The surface this binder covers is a patch of a bacterial nucleotidyltransferase domain-containing protein, where strands, helices and loops meet and nonpolar side chains lie among charged ones. The binder is a nanobody, which reaches the patch through its loops CDR1, CDR2 and CDR3. All structures and binding effects here are computed by a model, and none is measured.

The target sequence is: MTAPVKQIDIKPEELQAVRKILEKHVPEFDVCAFGSRVQWKASRTSDLDLVVMTDKPLSLLQLIDLKEDFSNSDLSFKVDLVDWGATSENFKKIIEKQAVLIHKGNSK

The starting nanobody is: QVQLQESGGGLVQAGGSLTLSCAVSGLTLSNYNMGWFRQAPGKEREFVAAIASIAGRKYYTDSVKGRFTISRDNAKNTVFLQMNSLKPEDTAVYYCAAGDNDYLGGVERPEEYNYWGQGTQVTVSS

Here is the predicted structure of the unmutated complex.
């Protein structure tokens, strides 16, 4: 693994918990972190911002189920989910400048 | 272990087309940023195009947008650069490169790439 500047600001066990939820719900999609935890400007309770790298938006049910599992987890922070396929081009450009891969999707 | 081998270069008249191929062994394409760079005599190596590991996003330098298309065939473990409407200023040695970082940023920077091919010459005559 590279230096902390190249990693996200969460504990290894927290990252593992996040990855398990992602694998359960969106195994086929790459998921990246962005925001304060990538920029190392986060407090302990700062949100973890994630983007699911979709071509077309996730269904409402997929998104609700994913958010529910994060809410029910033991994580000390909230997980904010962005759906790439439903995101404006301007926000995509912001995310691209900071995105760090945390979950690699299964190829189809 | 990892090897990248370019092919498809040659001499072509301005306005013509060429397809470059980069055959890759020792890695899985979808896990790597794959890039094309070029270097003309006496100039710095410059970014041409990339296809990112993250979501297969494609990037192009401004001077080739609309003329060049990067693609990959994961089954053949091969990256392609389709070059249309070629101009004499496209004359260069073209290099295929692979980078294994987890970031979208920096696909245009050569230092972010760990593996490089030997290059293939593209010459565009007027």
């Amino acid at each position: 693994m590279t230096a902390p500047v190249k990693q996200i600001d969460i504990k290894p066990e927290e990252l593992q918990a996040v990855r398990k939820i992602l694998e359960k719900h969106v195994p086929e999609f790459d998921v990246c972190a962005f925001g304060s935890r990538v920029q190392w400007k986060a407090s302990r309770t700062s949100d973890l911002d994630l983007v699911v790298m979709t071509d077309k938006p996730l269904s409402l049910l997929q998104l609700i189920d994913l958010k529910e599992d994060f809410s029910n987890s033991d994580l000390s922070f909230k997980v904010d989910l962005v759906d790439w396929g439903a995101t404006s081009e301007n926000f995509k450009k912001i995310i691209e400048k900071q995105a760090v891969l945390i979950h690699k999707g299964n190829s189809k | 272990q990892v090897q990248l081998q370019e092919s498809g270069g040659g001499l072509v008249q301005a306005g013509g087309s060429l397809t470059l191929s980069c055959a890759v062994s020792g890695l899985t394409l979808s896990n790597y940023n794959m890039g094309w760079f070029r270097q003309a005599p006496g100039k710095e190596r410059e970014f041409v195009a990339a296809i990112a590991s993250i979501a297969g996003r494609k990037y192009y330098t401004d001077s080739v947008k609309g003329r060049f298309t990067i693609s990959r065939d994961n089954a053949k473990n091969t990256v392609f650069l389709q070059m249309n409407s070629l101009k004499p200023e496209d004359t260069a040695v073209y290099y295929c490169a692979a980078g294994d970082n987890d970031y979208l940023g920096g696909v245009e920077r050569p230092e972010e790439y760990n593996y490089w091919g030997q290059g293939t010459q593209v010459t565009v005559s007027s």

Residues are numbered sequentially along each chain, with no antibody scheme. At the start, the binder's S30 and S53 make backbone hydrogen bonds to target K104, and its I54 rests against target C32, M53 and L101. Binder R57 and Y59 reach target E96, while CDR3 runs beside target A99, V100 and L101. Every mutation is in the binder, and each mutant is built on and compared with the running best, initially this starting design.

What happens with I54R in CDR2? It is predicted to weaken binding. Isoleucine sits against target C32, M53 and L101, whereas the arginine mutant cannot be placed reliably on the target. A long, charged side chain probably suits this nonpolar cluster poorly, and I54 stays.

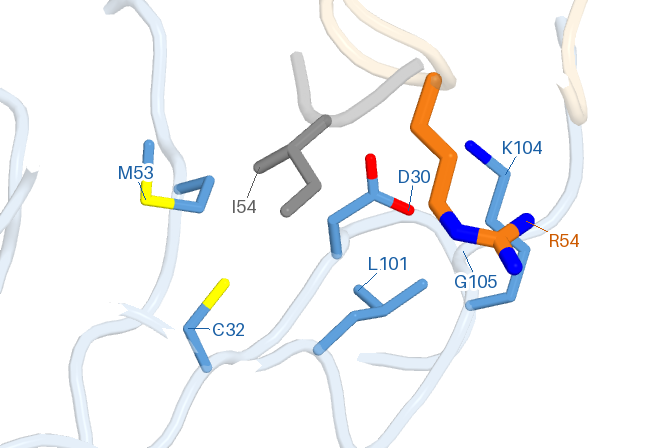
I54R is laid onto the earlier design's pose near target C32, M53 and L101, with the old side chain gray, the new one orange and target residues blue. The close-ups each come from a single predicted structure, whose polar contacts are dashed; the text counts only contacts that most of the models share.

How does A55N, one position along, fare? The modelled interaction gets weaker. Alanine touches target M53 and makes a backbone hydrogen bond to target D30, but with asparagine no dependable pose emerges. There may be little room for a larger side chain where the backbone comes so close, and alanine is retained.

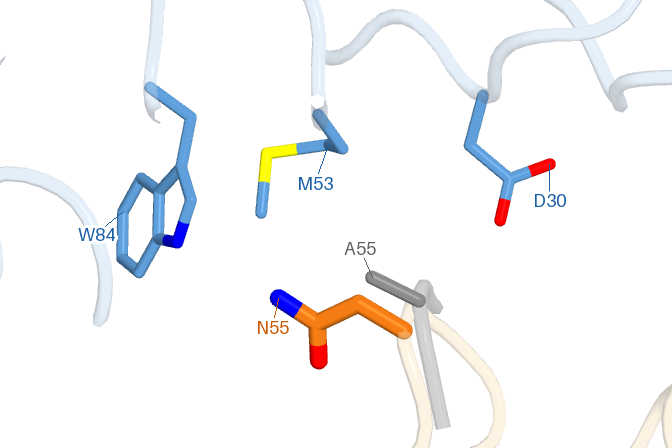
A55N is shown with target D30, M53 and W84.

What does S30Y do in CDR1? The modelled interface improves. Serine offers only a backbone hydrogen bond to target K104, while tyrosine lies along target K104, G105 and S107 and hydrogen-bonds to that glycine's backbone. Elsewhere, binder S53 adds a side-chain hydrogen bond to target K104, and binder L104 meets target M53. The ring seems to cover a stretch that serine cannot reach, and S30Y enters the running best.

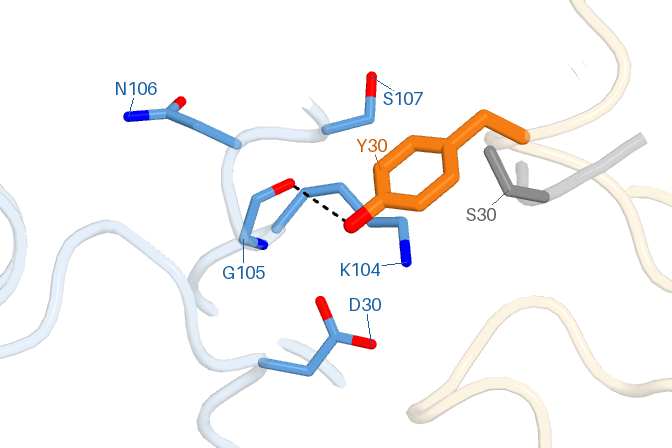
S30Y is shown with target K104, G105 and S107.

And D102Y, in CDR3? This mutant is predicted to bind much more weakly. Aspartate touches target L101 and shares a backbone-to-backbone hydrogen bond with it, and the mutant has no trustworthy pose. Tyrosine could in principle make the same bond, so the contacts leave the loss unexplained. D102 stays for now.

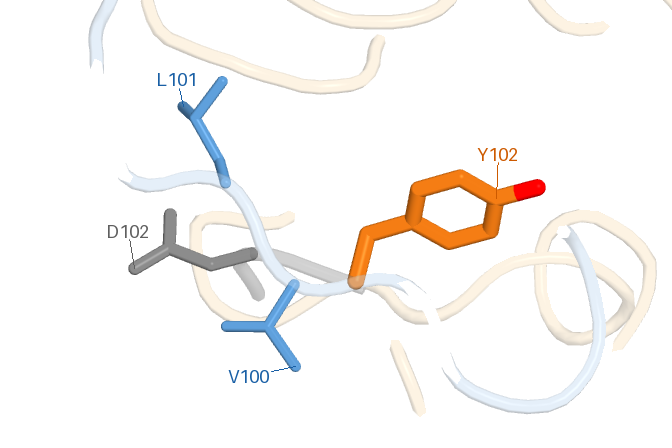
D102Y is laid onto the earlier design's pose beside target V100 and L101.

What follows from Y103R, next door in CDR3? The modelled interaction gets stronger. Both side chains lean on target V100, which arginine can do with the hydrocarbon part of its chain. No new contact accounts for the gain, though an aromatic ring is apparently unnecessary here. Y103R is carried forward.

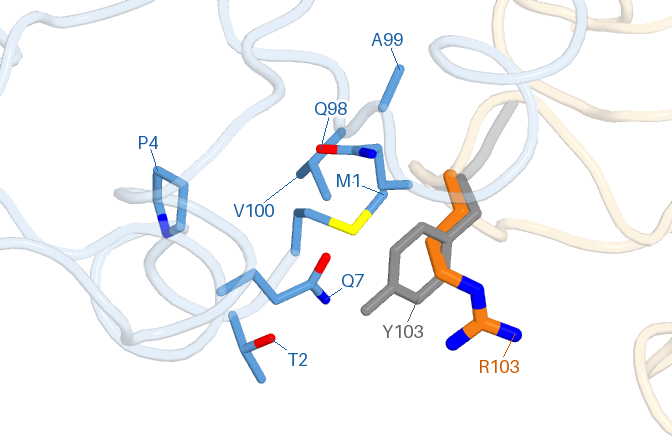
Y103R is shown with target Q7, A99 and V100.

Where does S53A, in CDR2, lead? The modelled interface deteriorates sharply. Serine hydrogen-bonds to target K104 through both backbone and side chain, and the alanine mutant finds no reliable position on the target. The mutation removes only a hydroxyl, which suggests that this group helps anchor the loop to the lysine. S53 remains.

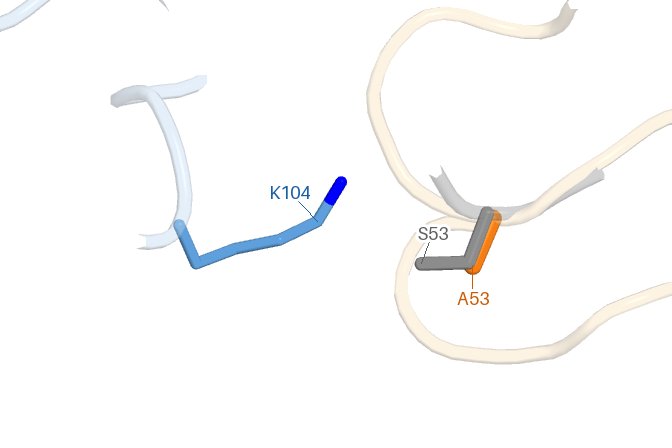
S53A is laid onto the earlier design's pose next to target K104.

How do I54M in CDR2 and D100E in CDR3 fare together? The pair is predicted to weaken binding greatly. Binder I54 has its contacts with target C32, M53 and L101, binder D100 has no consistent partner, and the mutant's placement is uncertain. Flexible methionine may fit the cluster less well than branched isoleucine, but the two effects cannot be separated. Neither mutation is kept.

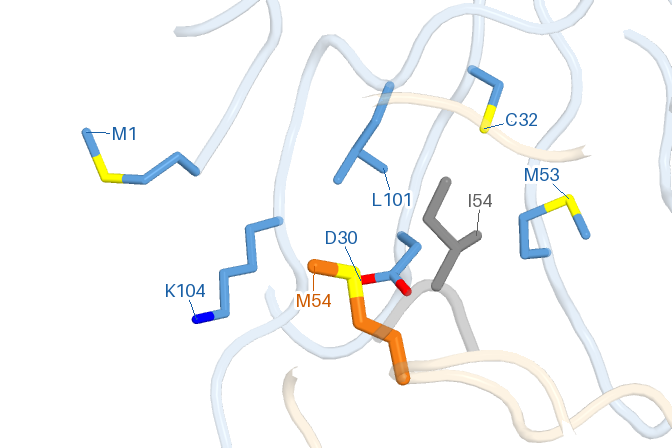
I54M is shown with target C32, M53 and L101.

What about A55L, in CDR2? The modelled interaction gets much weaker. Alanine holds its backbone hydrogen bond to target D30, while leucine leaves the model without a convincing complex. Since polar asparagine and nonpolar leucine both do worse, size is the likelier problem, and A55 stays.

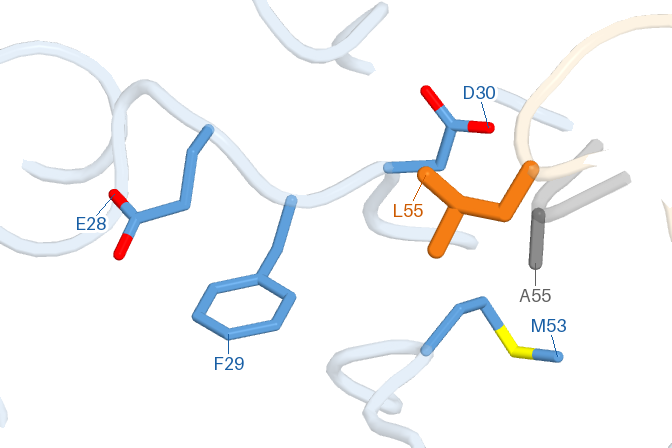
A55L is laid onto the earlier design's pose near target D30 and M53.

What comes of combining R57L in CDR2 with D102Y in CDR3? The mutant is predicted to bind more tightly. Leucine keeps arginine's contact with target W84 but gives up the salt bridge to target E96. Tyrosine preserves the backbone bond to target L101, nestles against target T2, A3, P4, Q7 and V100, and hydrogen-bonds to Q7. Binder R103 also bonds to target Q7 and binder Y30 gains a backbone bond to target K104, while binder L104 loses touch with target M53 and W84.

The ring's broad contact looks useful, yet D102Y alone was predicted to weaken binding greatly before Y103R was present. Its effect may depend on R103, L57 or both, so neither new mutation can take sole credit. Both join the running best.

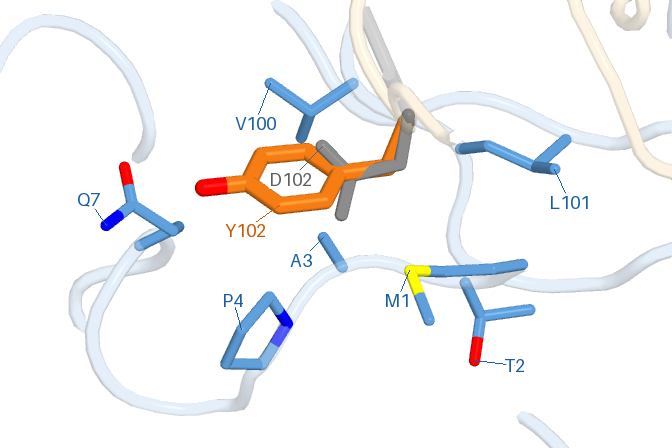
D102Y is shown with target T2, A3, P4, Q7, V100 and L101.

What is the effect of I54F in CDR2? The modelled interface deteriorates badly. Phenylalanine still touches target C32 and L101, but trades target M53 for D30, and binder S53 loses its side-chain hydrogen bond to target K104. The ring probably has the wrong shape for this spot and disturbs its neighbour. Isoleucine is retained.

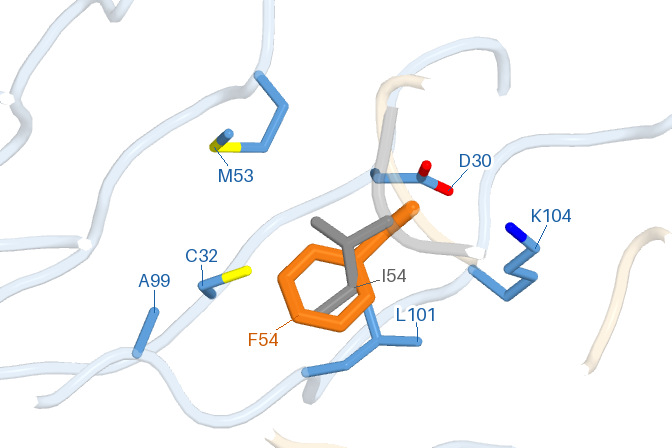
I54F is shown with target D30, C32, M53, L101 and K104.

And I54Y, at the same position? It is predicted to weaken binding severely. In place of isoleucine's fit against target C32, M53 and L101, there is no credible pose. Taken with the arginine and phenylalanine results, this suggests that the site prefers a compact aliphatic side chain. The running best is unchanged.

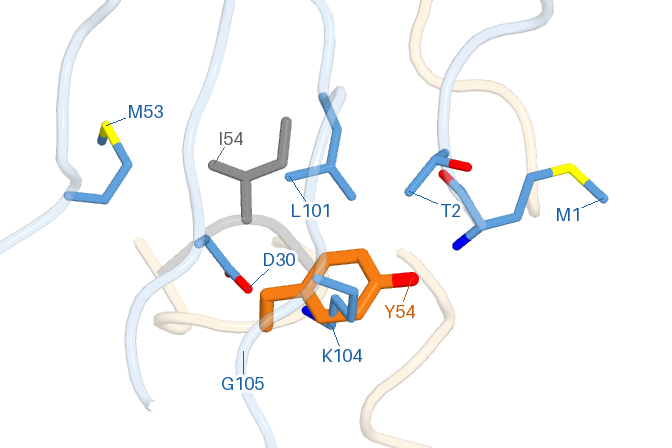
I54Y is laid onto the earlier design's pose near target D30, M53 and L101.

What do N101S and G105M do together in CDR3? The modelled interaction gets stronger. Binder N101 has no regular contact, and serine there only grazes target M1. Binder G105 just brushes target E96, whereas methionine lies against target K97, plausibly along the lysine's hydrocarbon stem. Binder N31 also gains a backbone-to-backbone hydrogen bond with target M1, and binder Y59 settles against target E96. Neither mutation is tested alone, and they are carried forward as a pair.

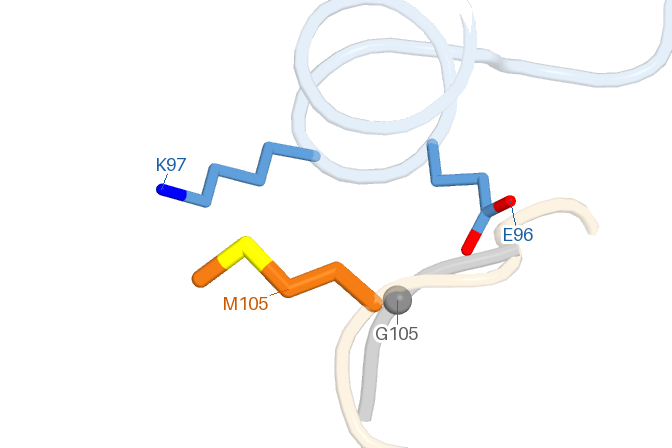
G105M is shown with target E96 and K97.

How does a mutant with Y30Q in CDR1 and L104K in CDR3 behave? It is predicted to bind far more weakly. Binder Y30 touches and hydrogen-bonds to target K104 and G105, and binder L104 rests on target E96; with both replaced, the model cannot settle on a pose. Lysine might seem a natural partner for E96, but any such benefit fails to show. The lost ring, the new charge or both could be responsible, and both mutations are dropped.

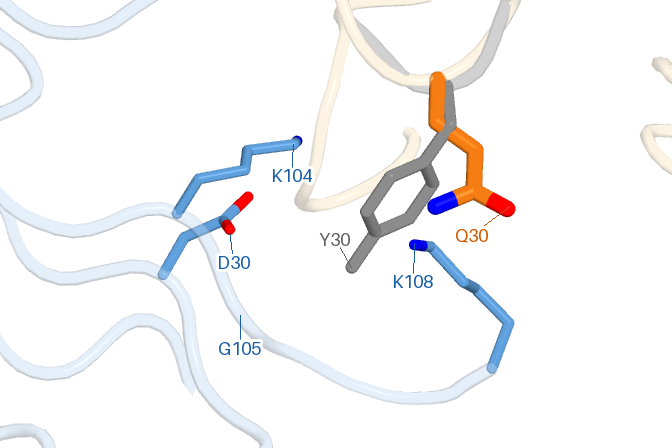
Y30Q is laid onto the earlier design's pose near target K104 and G105.

What happens with S101G in CDR3? Predicted binding stays about the same. Serine skims target M1, and glycine makes similarly faint contact with target M1 and L101. Hydrogen bonds disappear from binder Y30 to target K104, binder N31 to target M1 and binder Y102 to target Q7, with little apparent cost. The serine side chain seems to contribute little, but the running best keeps it.

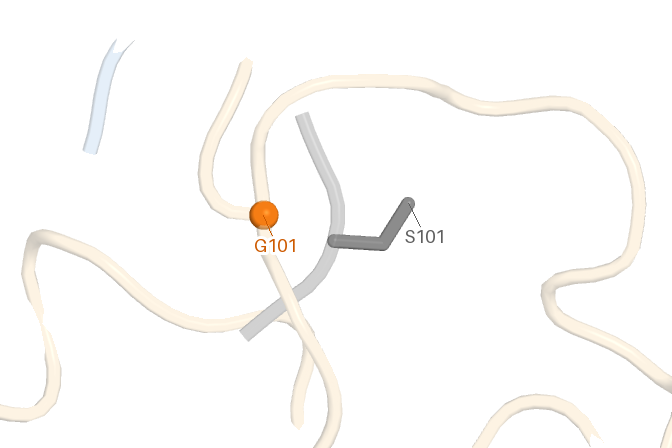
S101G is shown with no target residue close enough to be drawn.

How does S53D play out in CDR2? The modelled interaction gets weaker. Aspartate keeps the backbone bond to target K104, replaces serine's side-chain hydrogen bond with a salt bridge, and bonds to the backbone of target M1. However, binder N31 loses its bond to target M1, and binder Y59 its bond to target E96. The new charge pair may come at the price of a poorer fit elsewhere, and serine stays.

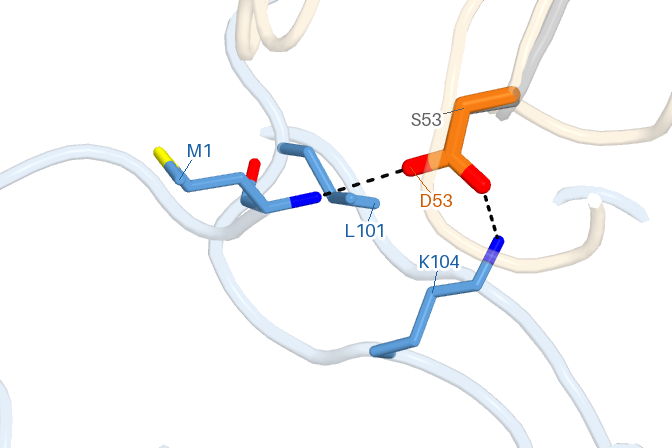
S53D is shown with target M1, L101 and K104.

What results from Y59D in CDR2 together with D100N in CDR3? The modelled interface deteriorates greatly. Binder Y59 touches and hydrogen-bonds to target E96, while aspartate there makes no lasting contact. Binder position 100 touches target M1 as either residue. Binder L104 picks up target A99, but binder N31 loses its bond to target M1. Putting a short acid in place of a glutamate's partner is a plausible cause, although D100N may contribute. Neither is kept.

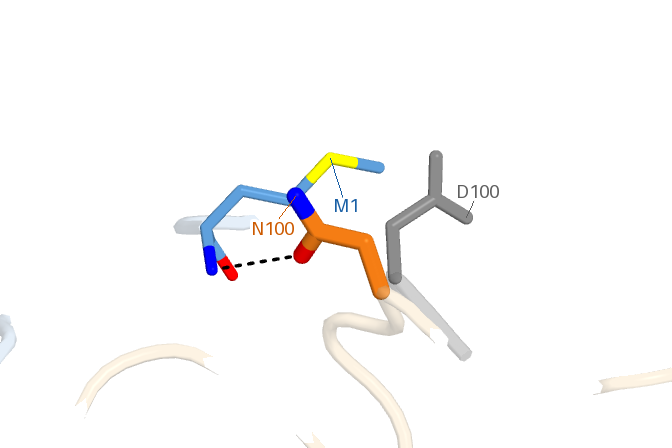
D100N is shown with target M1.

The overall best design carries S30Y, R57L, N101S, D102Y, Y103R and G105M. It is predicted to bind far more tightly than the start, and its interface is modelled with confidence.

Its sequence is: QVQLQESGGGLVQAGGSLTLSCAVSGLTLYNYNMGWFRQAPGKEREFVAAIASIAGLKYYTDSVKGRFTISRDNAKNTVFLQMNSLKPEDTAVYYCAAGDSYRLMGVERPEEYNYWGQGTQVTVSS

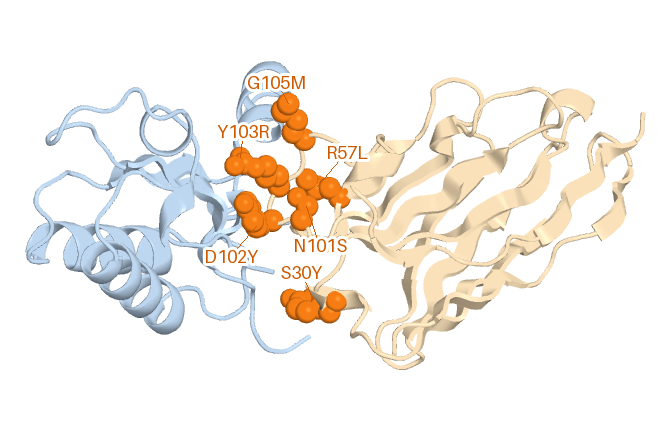
The whole final complex is shown with the target pale blue, the binder pale orange and the side chains that differ from the start as orange spheres.

Against this target, the predictions favor a closely fitted CDR2: a small hydroxyl at binder position 53 for target K104, isoleucine at 54 for target C32, M53 and L101, and alanine at 55 beside target D30. They favor tyrosine at binder position 30, along target K104 and G105, and, on less direct evidence, keeping binder Y59 and L104 against target E96. Leucine at binder position 57 can serve target W84 without the original salt bridge.

In CDR3, the predictions favor binder R103 against target V100, and a backbone bond from binder position 102 to target L101. Tyrosine at 102, reaching toward target P4 and Q7, is favored only in the company of binder R103 and L57. Binder M105 against target K97 is favored together with binder S101, where glycine does about as well. The binder changes to avoid are aromatic or charged side chains at 54, larger ones at 55, alanine or aspartate at 53, and probably an acid at 59.